Biochemist: What is the starting design, and how does it sit on YdaF, the ribosomal N-acetyltransferase from Chryseobacterium?

Target: MEDVIILRKLSVHDTEVLSTLANNRNIWNNMRDIFPHPYTIDDAKNFIAMVSKEDLQLTFGIDFNNQLVGVISFIKQPDVYRKSIEIGFWIGEEYWKKGITSTSIKKMIDYAENSLDVNRIFANVFEHNIASMKVLKNNGFIEEGISIDAVYKNNQFHNLHRFYLLVKNG

Starting binder: MSSLKAQIPFIKDPAVKRALQELAEAGDLDGLEEIAAEQSEDESLSLEDRRQSQAILDDVRRR

Structural biologist: The structures and binding outcomes here are all predictions, with no measured affinities behind them. This 63-residue minibinder uses two helices. From helix 1, Ala6 and Phe10 rest against the target's Phe60 and Tyr111, with Phe10 also reaching target Leu7 and Lys107. Helix 4 runs along the target's N-terminal stretch, from Val4 to Ser11.

Biochemist: What does R62E do?

Structural biologist: It is predicted to improve binding and becomes the working design. Arg62, in binder helix 4, lies against target Ser11, whereas glutamate only grazes Ser11 and His13. Added contact cannot explain the gain, but a negative charge may be more welcome near the target's Lys9.

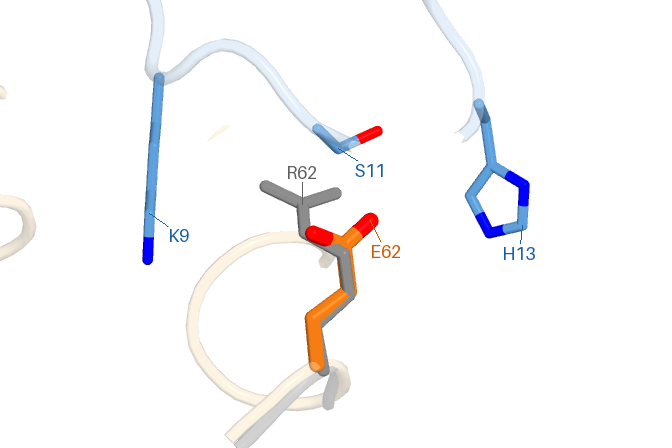
R62E near target Lys9, Ser11 and His13, with the old side chain gray, the new one orange and target residues blue. These views use one predicted model apiece and draw its polar contacts as dashes; the text follows the consensus of the predictions, so the two can differ.

Biochemist: And E48F+R51T, also in helix 4?

Structural biologist: That mutant is far inferior by the score. In the working design both residues touch target Val4, Glu48 forms a salt bridge with target Lys107, and Arg51 reaches target Asn66. The mutant cannot be placed reliably. Losing those long, charged side chains may unseat the helix, though their effects cannot be separated.

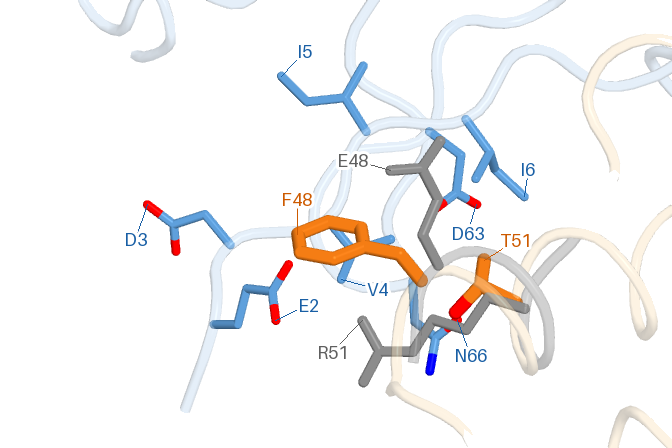
E48F+R51T overlaid on the earlier pose, near target Val4, Ile6 and Asn66.

Biochemist: How does D30A fare?

Structural biologist: Predicted binding is essentially unchanged, so Asp30 stays. Neither aspartate nor alanine at this helix 3 position makes lasting contact with the target.

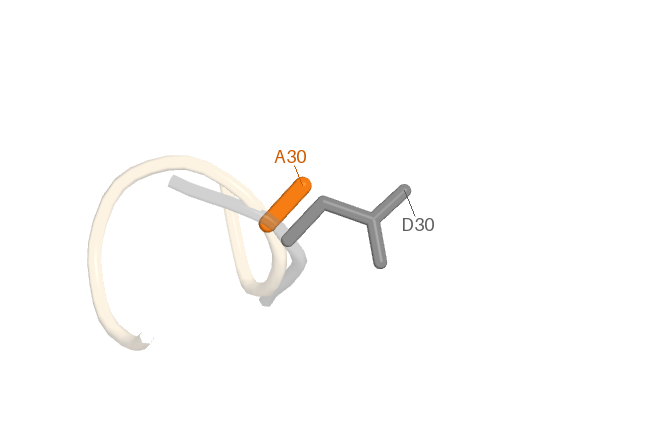
D30A, with no target residue near enough to draw.

Biochemist: What about E62Y?

Structural biologist: It is predicted to impair binding. Tyrosine gives up glutamate's light touch on target Ser11 and His13, and binder Gln7 loses contact with target Arg8. The ring finds no partner, and the result fits a preference for negative charge here.

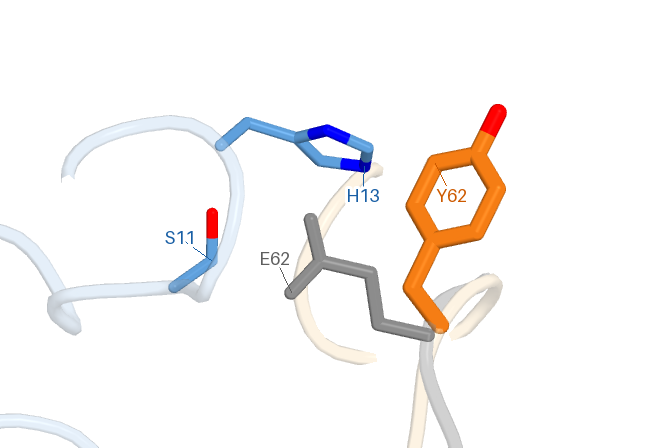
E62Y beside target Ser11 and His13.

Biochemist: R51K keeps the charge. How does it compare?

Structural biologist: By the score, it is inferior. Lysine still meets target Val4 and hydrogen-bonds to target Asn66, where arginine simply lies against it, but binder Gln7 again leaves target Arg8. Arginine's broad, flat tip may fit this surface better.

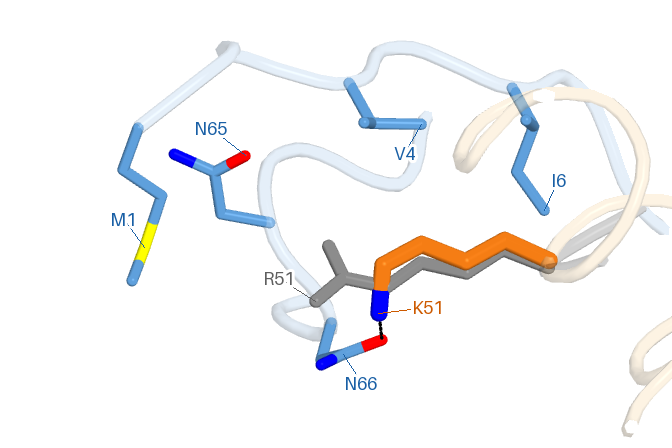
R51K among target Val4, Ile6, Asn65 and Asn66.

Biochemist: What happens with S2E?

Structural biologist: The substitution is predicted to impair binding. Ser2, at the start of binder helix 1, hydrogen-bonds to the backbone of target Asp55. Glutamate loses that bond and just brushes the loop from Asp55 to Gln57. Its charge is probably unwelcome beside the target's Glu54 and Asp55.

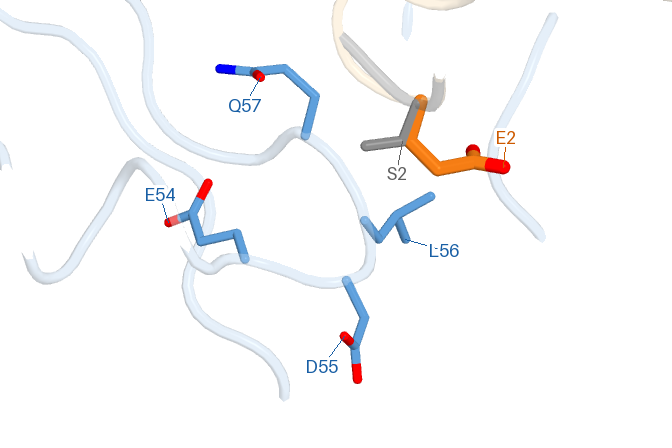
S2E at the target loop from Glu54 to Gln57.

Biochemist: And Q7R+Q52E?

Structural biologist: Together they are predicted to impair binding severely. Ordinarily, Gln7 in helix 1 touches target Arg8, while Gln52 in helix 4 rests on target Ile6 and hydrogen-bonds to the Leu7 backbone. The mutant has no dependable binding position. Arginine might repel target Arg8, and glutamate cannot donate a hydrogen bond as glutamine can, but either substitution could be responsible.

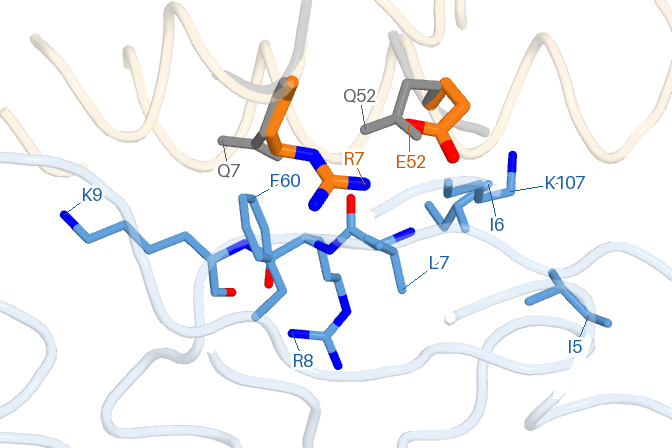
Q7R+Q52E overlaid on the earlier pose, near target Ile6, Leu7, Arg8 and Lys9.

Biochemist: What comes of P9F+E25D?

Structural biologist: This mutant is far superior by the score, and both substitutions enter the working design. Pro9 in binder helix 1 only skims target Ser115, whereas phenylalanine settles against Asp110, Tyr111 and Asn114 on the target helix. Binder Gln7 also gains contact with target Lys9, including a hydrogen bond to its backbone. Position 25, in helix 2, stays clear of the target with either residue. Burying the new ring is a plausible explanation, but neither substitution is tested alone.

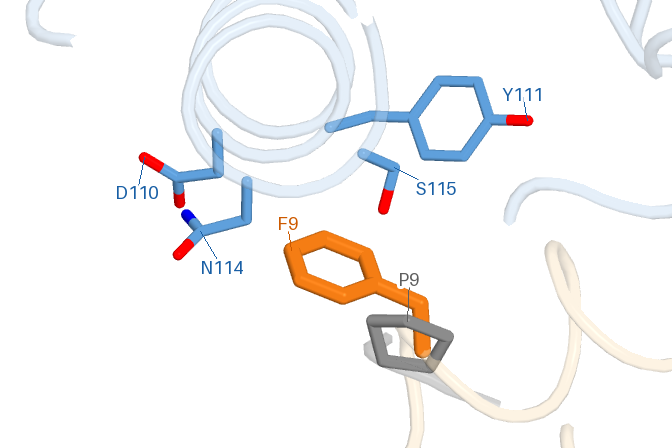
P9F beside target Asp110, Tyr111, Asn114 and Ser115.

Biochemist: How about A6L, in the same helix as Phe9?

Structural biologist: Leucine is predicted to impair binding. It keeps alanine's contacts with target Phe60 and Tyr111 but loses Gln57. Binder Ser3 trades target Gln57 for Phe60 and hydrogen bonds to Glu54, while binder Ser2 loses its bond to target Asp55 and Gln7 loses some contact with target Lys9. The extra bulk seems to shift the helix.

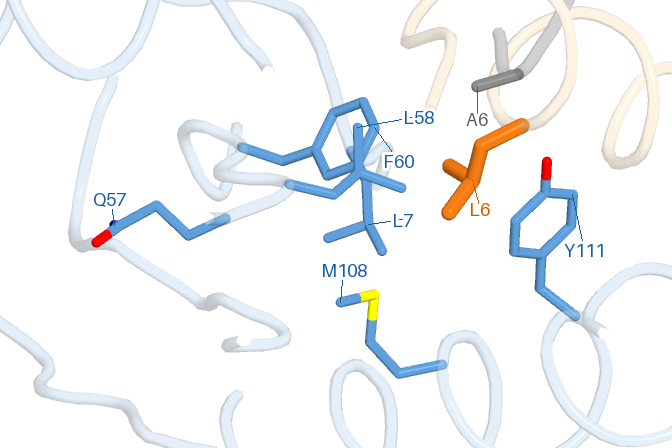
A6L near target Gln57, Phe60 and Tyr111.

Biochemist: What does Q52Y give?

Structural biologist: It is about level by the score, so glutamine stays. Tyrosine preserves the contact with target Ile6 and the bond to the Leu7 backbone, and adds a hydrogen bond to target Lys107. Binder Lys12 also moves away from that like charge. However, binder Ser2 loses its bond to target Asp55, and Gln7 lies less closely against target Lys9. The gains and losses may cancel.

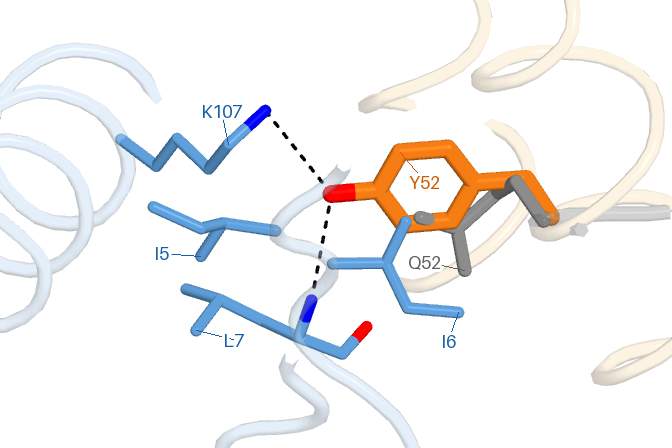
Q52Y near target Ile6, Leu7 and Lys107.

Biochemist: And F10H+Q52L?

Structural biologist: The pair is predicted to impair binding greatly. Of Phe10's target partners, Leu7, Phe60, Lys107 and Tyr111, the smaller, more polar histidine retains only Lys107. Leucine at 52 still touches target Ile6, but its side chain cannot bond to the Leu7 backbone. New hydrogen bonds from binder Ser2 to target Gln57 and Glu62 to target Ser11 apparently do not compensate. Either loss could matter.

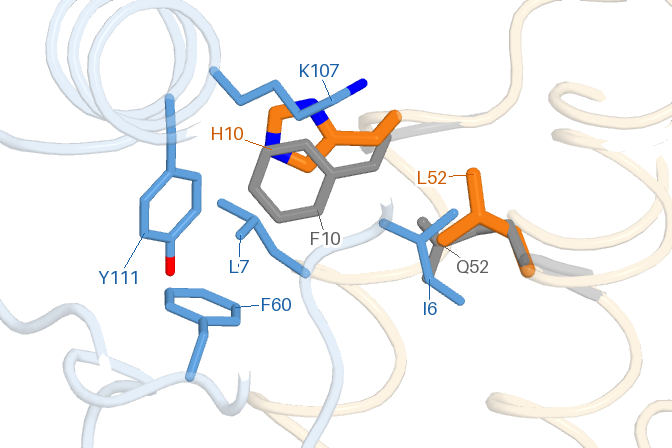
F10H+Q52L among target Ile6, Leu7, Phe60, Lys107 and Tyr111.

Biochemist: What is the effect of Q7Y?

Structural biologist: By the score, it is far inferior. Tyrosine keeps glutamine's contacts with target Arg8 and Lys9, reaches Phe60 and hydrogen-bonds to Gln57. But the bond to the Lys9 backbone disappears, and that lysine now lies against binder Asp59 and no longer against Ser3. Broader contact seems a poor exchange for a well-placed backbone bond.

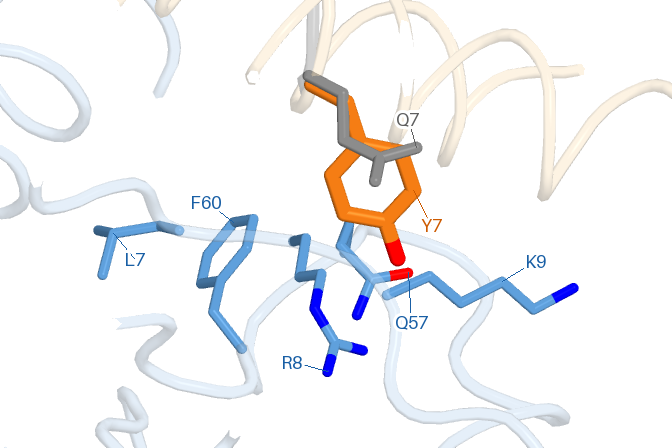
Q7Y near target Arg8, Lys9, Gln57 and Phe60.

Biochemist: Does E22R change anything?

Structural biologist: It makes no real difference to predicted binding and is not kept. The charge reverses, but this helix 2 position does not engage the target with either residue.

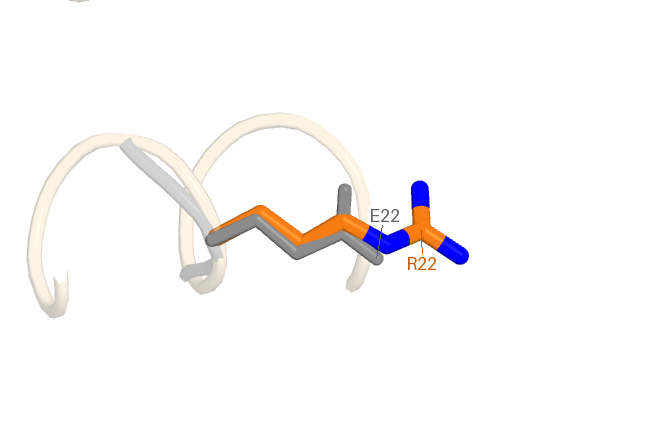
E22R, with no target residue within drawing range.

Biochemist: What about S2T+S3N?

Structural biologist: That combination is inferior by the score. Threonine keeps Ser2's contact with target Leu56 but loses the bond to the Asp55 backbone. Asparagine keeps Ser3's contact with target Gln57 and bonds to the Glu54 backbone, but leaves Lys9. Small serines may suit this loop better, though neither substitution can be blamed individually.

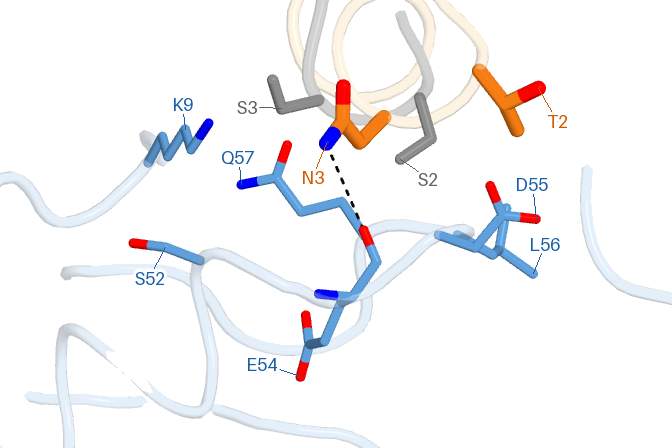
S2T+S3N near target Lys9 and the loop from Glu54 to Gln57.

Biochemist: And L32M+Q39M?

Structural biologist: The score is much the same, and the working design stands. Both positions are in helix 3 and have no persistent target contacts before or after.

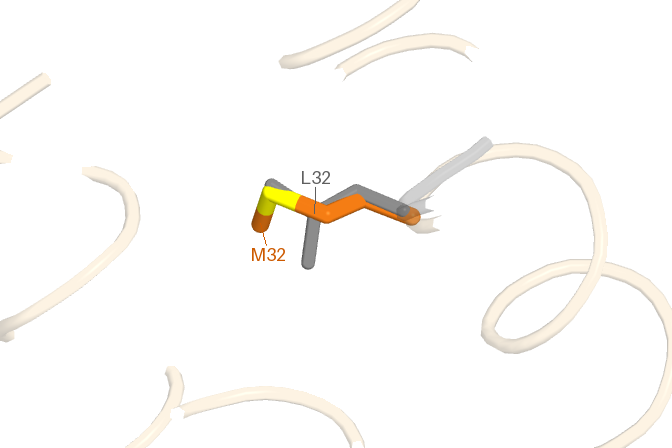
L32M, with no target residue close enough to show.

Biochemist: How does D59T compare?

Structural biologist: It is predicted to impair binding. Asp59, in binder helix 4, forms a salt bridge with target Lys9. Neutral threonine hardly reaches that lysine, so the lost charge pairing is the likely cost.

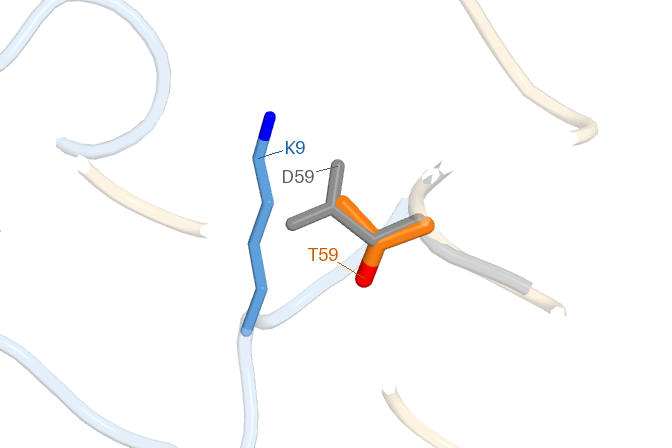
D59T beside target Lys9.

Biochemist: And D59A?

Structural biologist: Alanine is predicted to impair binding sharply. The salt bridge goes, no target contact replaces it, and binder Ser3 also loses touch with target Lys9. Together with the threonine result, this suggests that the lysine needs an acidic partner.

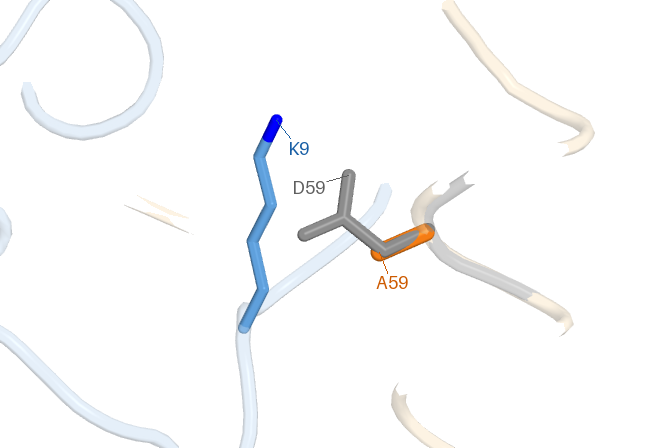
D59A beside target Lys9.

Biochemist: Which design is best overall?

Structural biologist: The one carrying P9F+E25D+R62E. It is far superior to the start by the score, and its interface is predicted with confidence.

Final binder: MSSLKAQIFFIKDPAVKRALQELADAGDLDGLEEIAAEQSEDESLSLEDRRQSQAILDDVRER

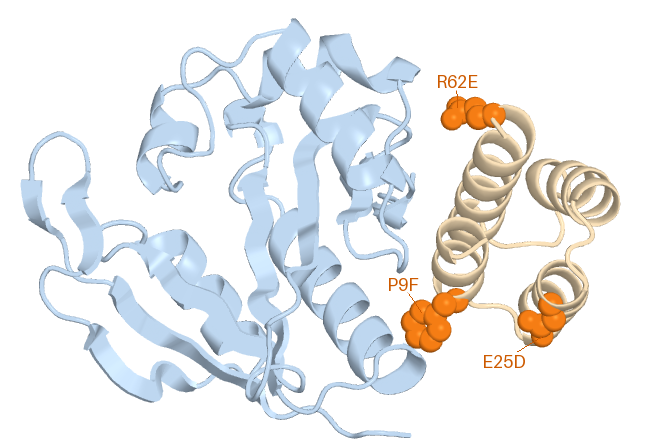
The final complex, with the target pale blue, the binder pale orange and side chains that differ from the start as orange spheres.

Biochemist: So what does this target want from a binder?

Structural biologist: The predictions favor aromatic side chains on helix 1: Phe10 against the target's Leu7, Phe60, Lys107 and Tyr111, and Phe9 against its Asp110, Tyr111 and Asn114, although both are judged only through double mutants. Nearby they favor small residues, with alanine at binder position 6 and serines at 2 and 3.

Hydrogen bonds to the target backbone also appear valuable: binder Gln7 to target Lys9, and glutamine or tyrosine at binder position 52 to target Leu7. On helix 4, the predictions favor aspartate at 59 to pair with target Lys9, glutamate at 62, and arginine over lysine at 51. The best design also keeps Glu48 paired with target Lys107.

They argue against added bulk at binder positions 6 and 7, an acid at 2, and removing the acid at 59. The substitutions confined to helices 2 and 3 offer no predicted gain, and new contacts elsewhere seem to help little when they displace well-placed ones.